Q: The target is a Streptomyces helix-turn-helix domain-containing protein: MPLRTNGPEIRRRRELTGMNQAELAKTIGYAPAYVSQIENGNVNAGPRFHRKVAGALGCDVVDITAGALPWGTVGRTYTKAPAA

The starting antibody Fv, numbered sequentially along each chain, is: VH: DVQLQESGPSLVKPSQTLSLTCSVTGDSITSSHWSWIRKFPGNRLEYMGYVKPGRYAYYNPSLKSRISITRDTSKNQYYLDLNSVTTEDTATYYCANFLLEYWGQGTLVTVSA VL: DIVLTQSPATLSVTPGNSVSLSCRASQSVDDDLHWYQQKSHESPRLLIKYANELMSGIPSRFSGSGSGTDFTLSINSVETEDFGMYFCQQDYQRIPTFGGGTKLEIK

Modelled complex:
């Protein structure tokens, strides 16, 4: 089951780093529109995206995700799960 | 086309600081993250860390107390400083982008008395 | 650290024959495994990203397979320009690590 992407937390951490969405997208090899959709909660990302973003933001995957999601629940805004 | 080129001294004495420059053309260094990698004699590659414009740099823990990666956006350059070097730091040093797709030519740095 | 073990250390081949190079990870790296070629006096060249995605401009005789811990780089009908070093690299963890390399040399 895919992990729940914490789009608002990705946005918060990206903004603290001083990057815009296009810069983050370029760093990790994705389209800016995809980063925008993820941050806005419109799309739930896969594990490869989570790892690349965590690497680029200097954090762990757990910081930008929360527990597993059933298929079909993408695009919702979620509260960040507590760190382990 | 993005091009990276390393520059700096080829010989450094033990206990000194190794300082290298990566010059980037064809792209702005503020547009993404940039990395340093080194290759030891015997073909072992080691990722050293990356820098992002602003306050974020991330370093290999094995180098954490000795390494600094900085940048100068006005020159479109980023830098490696490795403190307190020993002969074990002798290697070819490469700059590269975050995804390790574009690499400089590499520069051999020998640490010797 | 995730250790990548490449085998064999050296592989001698006559041009025209096919070869497979192995890379094994000490723990799962999912599909975050990439392959590089490095010829003498050159920088590493990315051949394959994410285990099996061939980079633009790389000949189709190169292919990659595997996931998790066991990965293979295959070269179908080796050409003389293919001789050199081959490295695998993972970026599953925040600090990438590289394999020790396989030297592909003429038999």
């Amino acid at each position: 089951m895919p992990l729940r992407t914490n789009g608002p937390e990705i946005r918060r951490r990206r903004e603290l780093t001083g990057m815009n969405q296009a810069e983050l997208a370029k760093t990790i090899g994705y389209a800016p529109a995809y980063v925008s959709q993820i941050e806005n909660g419109n799309v739930n990302a896969g594990p490869r995206f989570h790892r690349k973003v965590a690497g680029a933001l200097g954090c762990d995957v757990v910081d930008i995700t929360a527990g597993a999601l059933p298929w079909g629940t993408v695009g919702r805004t979620y509260t960040k799960a507590p760190a382990a | 086309d993005v091009q990276l080129q390393e520059s700096g001294p080829s010989l450094v004495k033990p206990s000194q600081t190794l300082s290298l420059t990566c010059s980037v053309t064809g792209d702005s260094i503020t547009s993404s993250h940039w990395s340093w990698i080194r290759k030891f004699p015997g073909n072992r590659l080691e990722y050293m860390g990356y820098v992002k414009p602003g306050r974020y740099a991330y370093y290999n823990p094995s180098l954490k107390s000795r390494i600094s990666i900085t940048r100068d956006t006005s020159k479109n350059q980023y830098y490696l400083d490795l403190n307190s070097v020993t002969t074990e730091d002798t290697a070819t040093y490469y700059c590269a982008n975050f995804l390790l797709e574009y690499w400089g030519q590499g520069t051999l740095v020998t640490v010797s008395a | 650290d995730i250790v990548l073990t490449q085998s064999p250390a050296t592989l001698s081949v006559t041009p025209g024959n096919s070869v497979s190079l192995s890379c094994r990870a000490s723990q799962s790296v999912d599909d975050d495994l990439h392959w590089y070629q490095q010829k003498s006096h050159e920088s590493p060249r990315l051949l394959i990203k994410y285990a099996n995605e061939l980079m633009s401009g790389i000949p189709s005789r190169f292919s990659g397979s595997g996931s998790g811990t066991d990965f293979t780089l295959s070269i179908n009908s080796v050409e003389t320009e293919d001789f050199g070093m081959y490295f695998c690299q993972q970026d599953y963890q925040r600090i990438p690590t590289f394999g020790g390399g396989t030297k592909l040399e003429i038999k």

A: Every structure and outcome here is a computed prediction, with no laboratory measurement behind it.

Q: In CDR-H3, VH L99 rests against target T27, I28 and K52; in CDR-L1, VL D32 forms a salt bridge with target R51. Characterise the outcome of VH L99->Y + VL D32->W.

A: Predicted binding is severely impaired, with no reliable pose. Two bulkier rings may crowd the interface, and tryptophan cannot supply aspartate's charge.

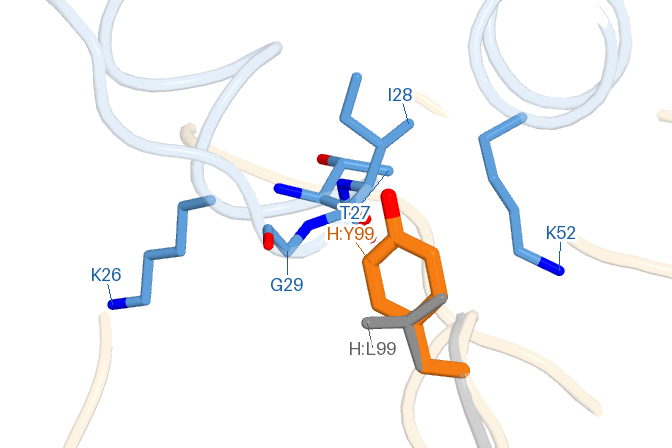
VH L99->Y overlaid on the parent pose near target T27, I28 and K52, with the old side chain gray, the new one orange and target residues blue. Throughout, dashed lines are the polar contacts of just the one model drawn; the description keeps to bonds found in a majority of the models.

Q: VH S31 in CDR-H1 touches and hydrogen-bonds to target K26, while VH K52 in CDR-H2 grazes target T17. What happens with VH S31->N + VH K52->R?

A: Modelled binding decreases sharply, and the placement becomes uncertain. Both substitutions preserve chemical character but add size, so space may be tight.

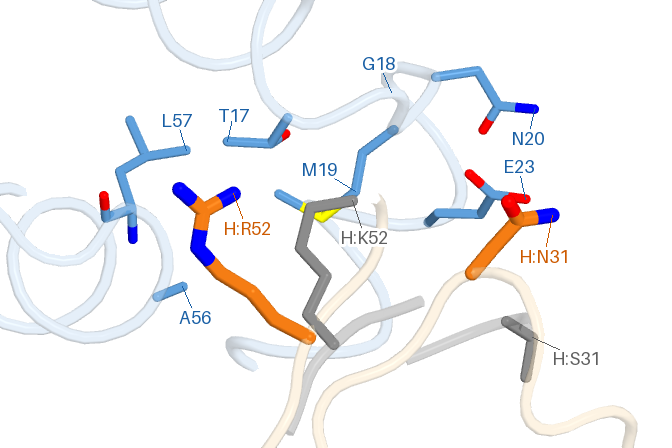
VH S31->N + VH K52->R overlaid on the parent pose near target T17, M19 and E23.

Q: VL H34 makes no lasting contact, and VL Y50 in CDR-L2 lies against target R48 and K52. Does VL H34->V + VL Y50->D tend to improve or spoil binding?

A: It is predicted to spoil it badly, leaving no trustworthy pose. Aspartate complements those positive charges, but probably cannot replace a ring lying along their long side chains. The valine may also contribute.

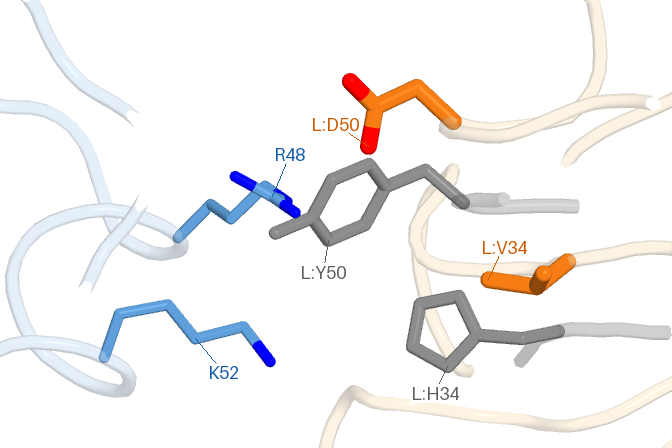
VL H34->V + VL Y50->D beside target R48 and K52.

Q: VH F98 in CDR-H3 covers target T27, G55 and A56, and VL D32 pairs with target R51. Does VH F98->W + VL D32->T show enhanced affinity over the parent sequence?

A: No, computed affinity is greatly diminished, with no settled docking. Threonine forfeits the salt bridge, and the larger ring may fit less well.

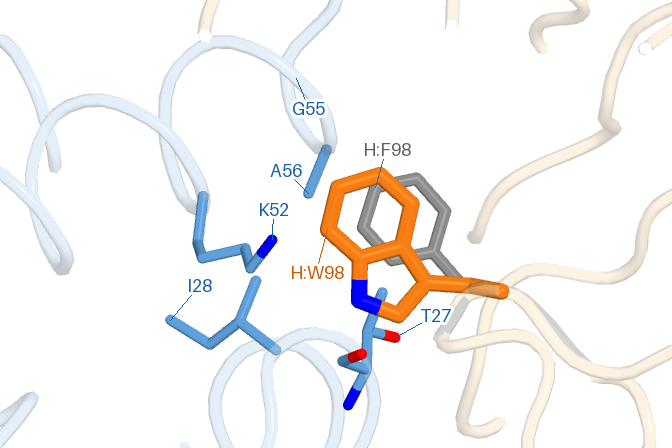
VH F98->W overlaid on the parent pose near target T27, G55 and A56.

Q: At those same two contacts, predict the consequence of VH F98->S + VL D32->E.

A: Probably much weaker engagement, and the pose is unresolved. Serine gives up the ring's nonpolar surface, while glutamate keeps the charge but may reach too far.

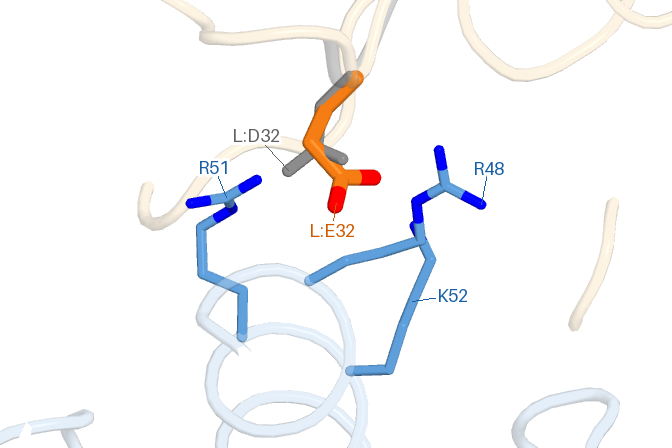
VL D32->E overlaid on the parent pose near target R48, R51 and K52.

Q: VH K52 skims target T17, and VL Y50 leans on target R48 and K52. Should VH K52->E + VL Y50->L be avoided?

A: Yes, predicted binding drops steeply, without a dependable pose. Leucine may be a poor stand-in for the flat ring, though the VH charge reversal could also be responsible.

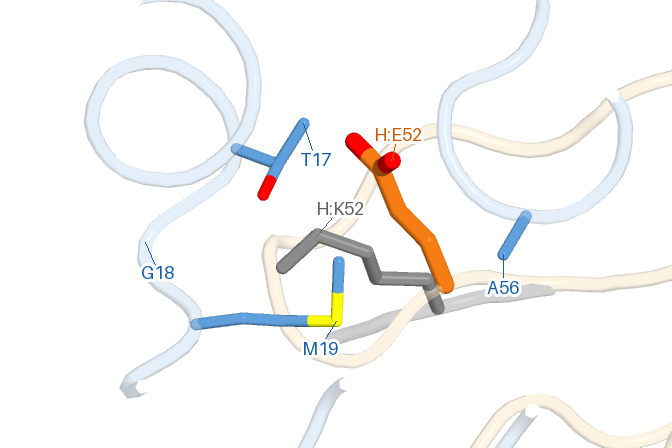
VH K52->E overlaid on the parent pose near target T17, M19 and A56.

Q: VH F98 and L99 together cover target T27, I28, K52, G55 and A56. Characterise the outcome of VH F98->W + VH L99->T.

A: Predicted binding is impaired. Tryptophan keeps the ring's contacts and adds target I28, but threonine retains only I28, and VH S32 loses target T27. The extra ring surface apparently cannot offset the shorter, more polar neighbour.

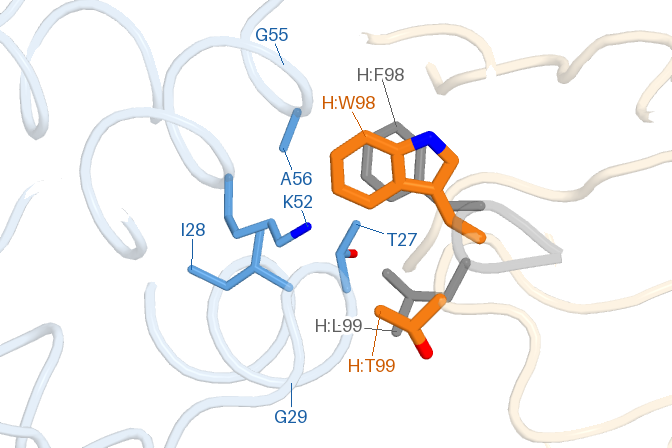
VH F98->W + VH L99->T against target T27, I28, K52, G55 and A56.

Q: VL Y50 meets target R48 and K52. In CDR-L3, VL R94 touches target G58 and C59 and pairs with D60. What happens with VL Y50->V + VL R94->I?

A: Modelled binding decreases. Valine reaches only target R48, and isoleucine holds nothing steadily. The pose shifts, bringing a few new contacts but breaking the bridges from VL D31 and E53 to target R48. The lost charge pairs probably outweigh the gains.

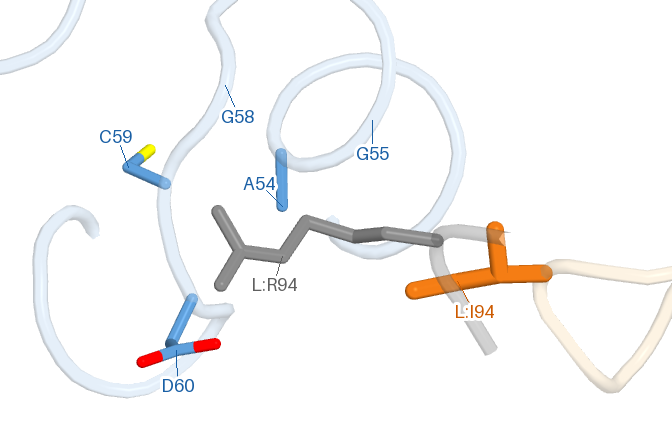
VL R94->I near target G58, C59 and D60.

Q: VH Y50 in CDR-H2 hydrogen-bonds to the target G55 backbone, while VL Q93 in CDR-L3 has no regular partner. Does VH Y50->I + VL Q93->N improve or spoil binding?

A: It is predicted to improve it, so this becomes the parent sequence. Neither new residue holds the target, but VH K52 takes over the G55 bond, and VH S32 leaves target T27. Removing the ring may let the loop settle differently, although the contacts do not clearly explain the gain.

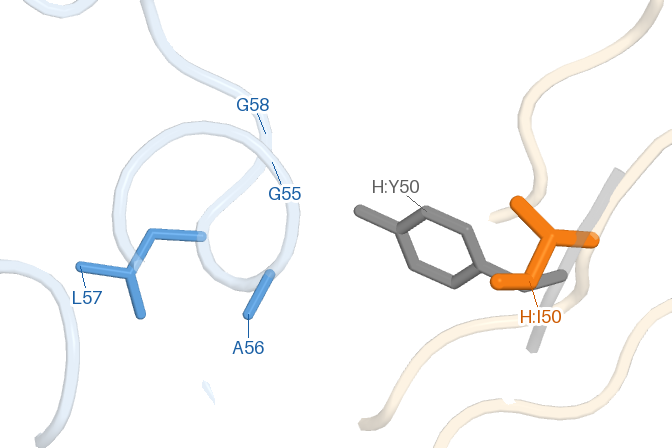
VH Y50->I near target G55, A56 and G58.

Q: VH H33 in CDR-H1 touches target M19, T27 and A56 and bonds to the A56 backbone; VH K52 now bonds to target G55. Does VH H33->N + VH K52->G enhance affinity?

A: Yes, computed affinity is enhanced, and both substitutions carry forward. Asparagine keeps the T27 contact and A56 bond, while glycine makes no stable contact. VH Y56 now bonds to the target G55 backbone and touches G58, and VH S32 bonds to target T27. Smaller side chains may let these neighbours approach, outweighing the loss of bridges from VL D31 to target R51 and VL D32 to target K52.

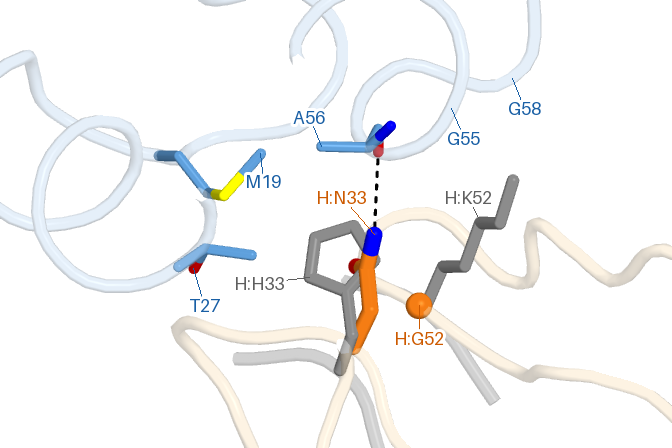
VH H33->N + VH K52->G near target M19, T27, G55 and A56.

Q: VH L99 now touches target I28 and K52, and VL Y50 still meets target R48 and K52. Predict the consequence of VH L99->K + VL Y50->K.

A: Probably far weaker engagement, with no credible pose. Both lysines would face an already positive patch, so repulsion is a likely cause.

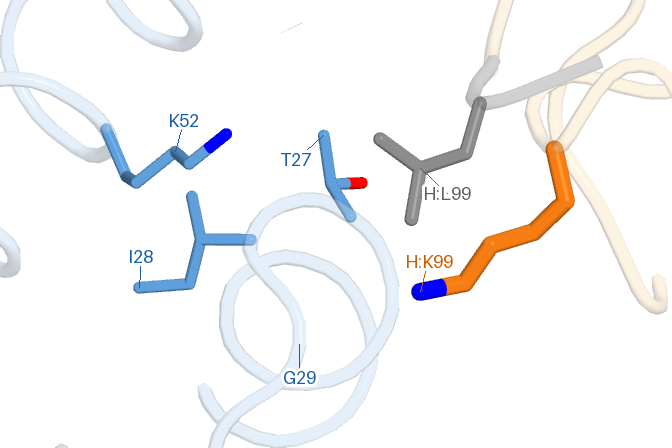
VH L99->K near target T27, I28 and K52.

Q: VH F98 now spans target T27, I28, K52, G55 and A56; VL R94 touches target G58 and pairs with D60. Should VH F98->V + VL R94->L be avoided?

A: Yes, predicted binding falls heavily, and no clear pose emerges. Valine probably underfills the ring's site, and leucine cannot form the salt bridge.

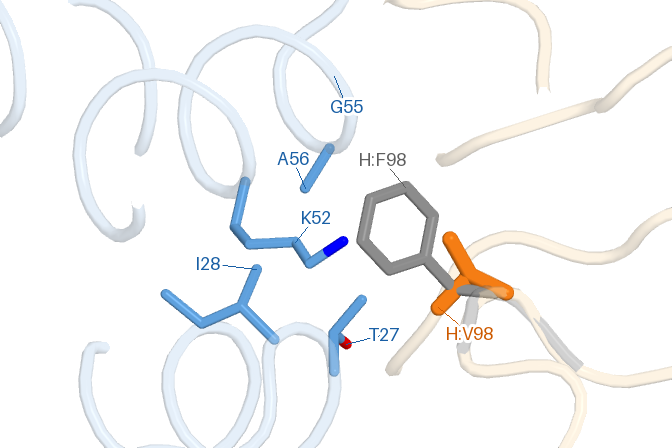
VH F98->V overlaid on the parent pose near target T27, I28, K52, G55 and A56.

Q: Neither VH E101 in CDR-H3 nor VL I95 in CDR-L3 consistently touches the target. Characterise the outcome of VH E101->D + VL I95->L.

A: Predicted binding is improved, making this the parent sequence. Both positions stay out of contact, but VH L99 regains target T27, while VH D27 loses its bridge to target K26. Any benefit seems indirect, perhaps through loop positioning, and cannot be assigned to either substitution.

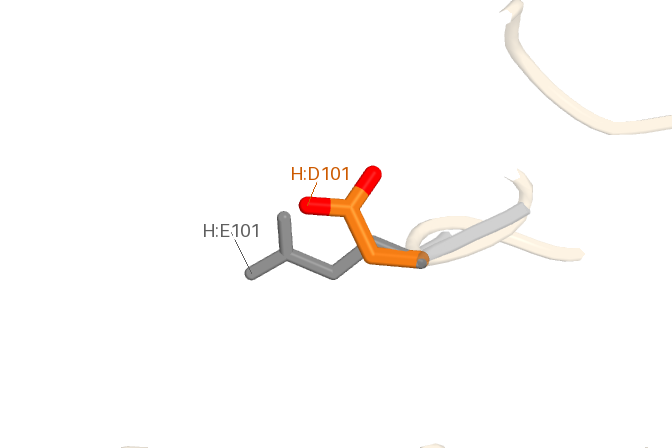
VH E101->D, with no target residue close enough to draw.

Q: VH S31 now touches target E23 and makes a backbone hydrogen bond with target T27; VL D32 pairs with target R51. What happens with VH S31->I + VL D32->Q?

A: Modelled binding decreases sharply. Isoleucine keeps only E23. Glutamine touches target R48 and R51, but offers R51 a neutral hydrogen bond in place of a charge pair, a likely cost. VH F98 and L99 also lose target K52, and VH P53 loses target M19, though the VH D27 bridge returns.

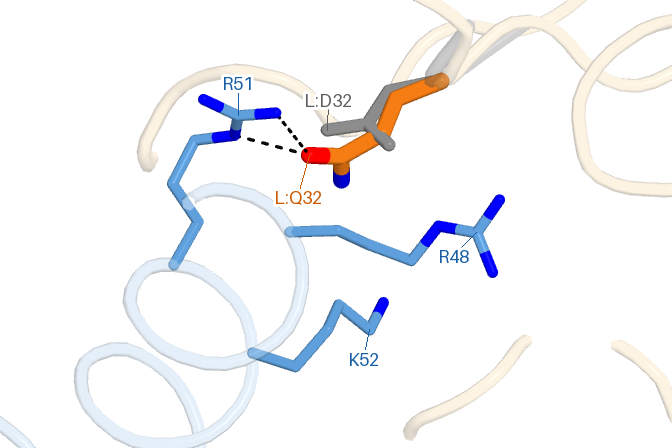
VL D32->Q beside target R48, R51 and K52.

Q: VH F98 and L99 both touch target T27, I28 and K52, with the ring also covering G55 and A56. Does VH F98->M + VH L99->V improve or spoil binding?

A: It is predicted to spoil it badly. Methionine loses target I28 and K52, and valine keeps only I28. VH D27 and N33 pick up contacts, but being nonpolar is apparently insufficient here: shape and reach seem to matter too.

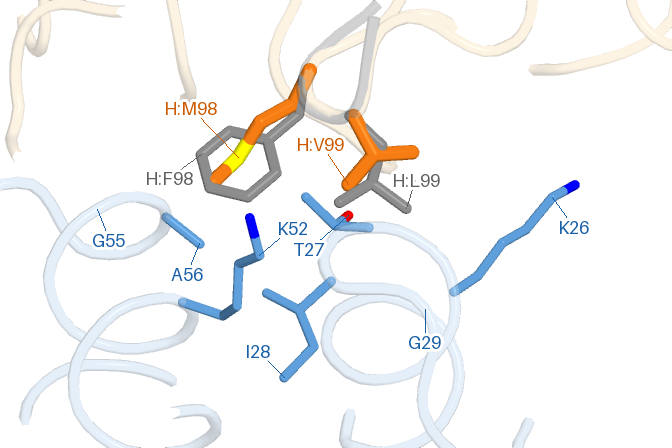
VH F98->M + VH L99->V near target T27, I28, K52, G55 and A56.

Q: VH S32 in CDR-H1 hydrogen-bonds to target T27, and VL Y92 in CDR-L3 lies against target R51. Does VH S32->G + VL Y92->H enhance affinity?

A: No, computed affinity is diminished, although the VH D27 bridge reappears. Both new residues only brush their partners. Glycine has no hydroxyl to offer, and histidine's smaller ring probably covers arginine less well.

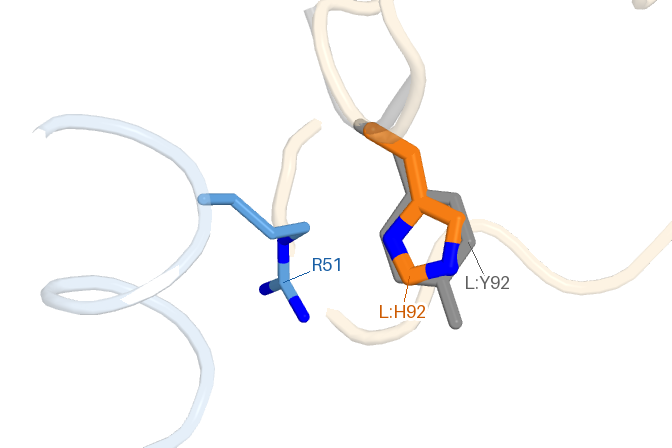
VL Y92->H beside target R51.

Q: With the same two contacts at stake, predict the consequence of VH S32->E + VL Y92->T.

A: Probably much weaker engagement. Glutamate touches target K26 and T27 without the hydrogen bond, and threonine scarcely reaches R51. Other contacts reshuffle, with VH F98 losing target K52. A small hydroxyl and a broad ring seem better suited to these two sites.

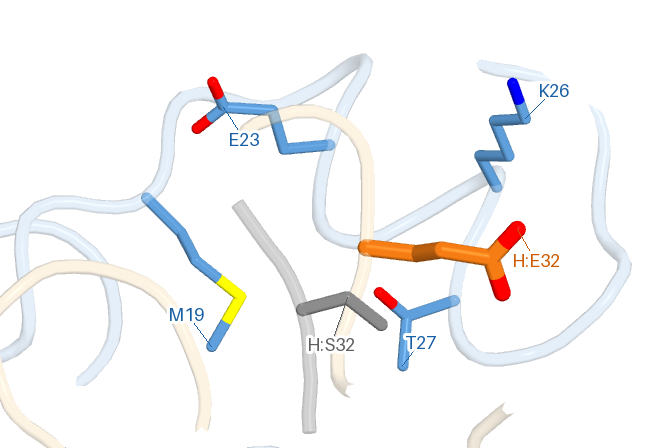
VH S32->E near target E23, K26 and T27.

Q: VH F98 covers the patch around target T27 and A56, and VL Y92 flanks target R51. Should VH F98->D + VL Y92->L be avoided?

A: Yes, predicted binding drops greatly, and the pose is uncertain. Burying a charge against a largely nonpolar patch is probably costly, and the ring beside R51 is gone too.

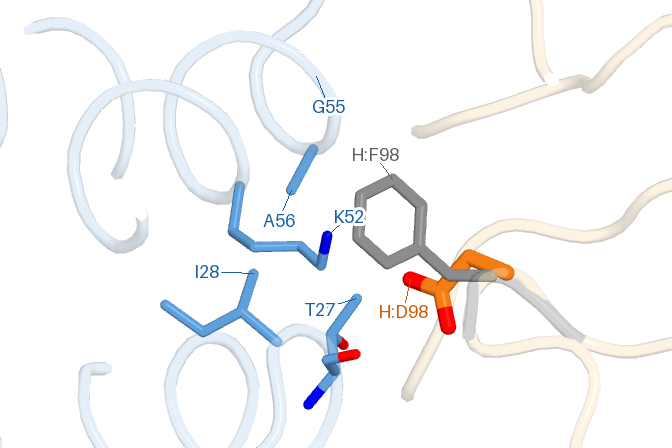
VH F98->D overlaid on the parent pose near target T27, I28, K52, G55 and A56.

Q: Which design comes out best overall?

A: The one carrying VH H33->N + VH Y50->I + VH K52->G + VH E101->D + VL Q93->N + VL I95->L. Its interface is confidently modelled, and it is predicted to bind far better than the start: VH: DVQLQESGPSLVKPSQTLSLTCSVTGDSITSSNWSWIRKFPGNRLEYMGIVGPGRYAYYNPSLKSRISITRDTSKNQYYLDLNSVTTEDTATYYCANFLLDYWGQGTLVTVSA VL: DIVLTQSPATLSVTPGNSVSLSCRASQSVDDDLHWYQQKSHESPRLLIKYANELMSGIPSRFSGSGSGTDFTLSINSVETEDFGMYFCQQDYNRLPTFGGGTKLEIK

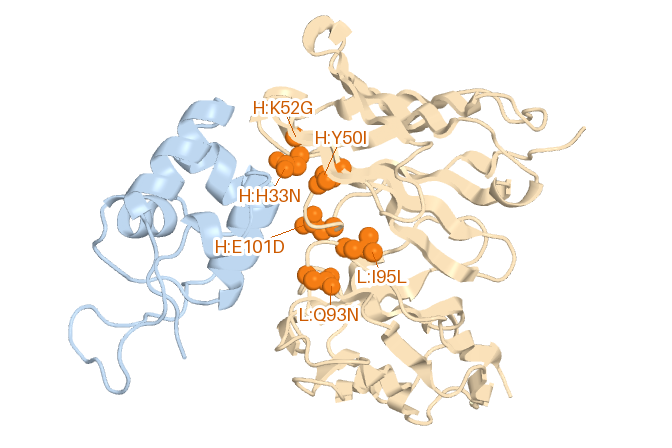
The whole final complex, with the target pale blue, the binder pale orange and side chains that differ from the start as orange spheres.

Q: What does this target want from a binder?

A: The predictions favor a phenylalanine ring at VH 98 and a leucine at VH 99, covering the helical surface formed by target T27, I28, K52, G55 and A56. Around them, they favor small polar residues at VH 31 to 33 for hydrogen bonds to target T27 and A56, and compact residues at VH 50 and 52, with VH Y56 bonding to target G55.

The positive patch appears to want both acids and rings: VL D30 and D32 for target R51, VL D31 and E53 for target R48, and VL D91 for target K52, with VL Y50 and Y92 lying alongside. VL R94 supplies the opposite charge for target D60.

The predictions disfavor reshaping the central VH pair, neutralising VL D32 or R94, removing those VL rings, or placing lysines against the positive patch. Since every step pairs two substitutions, each single-position preference remains an inference.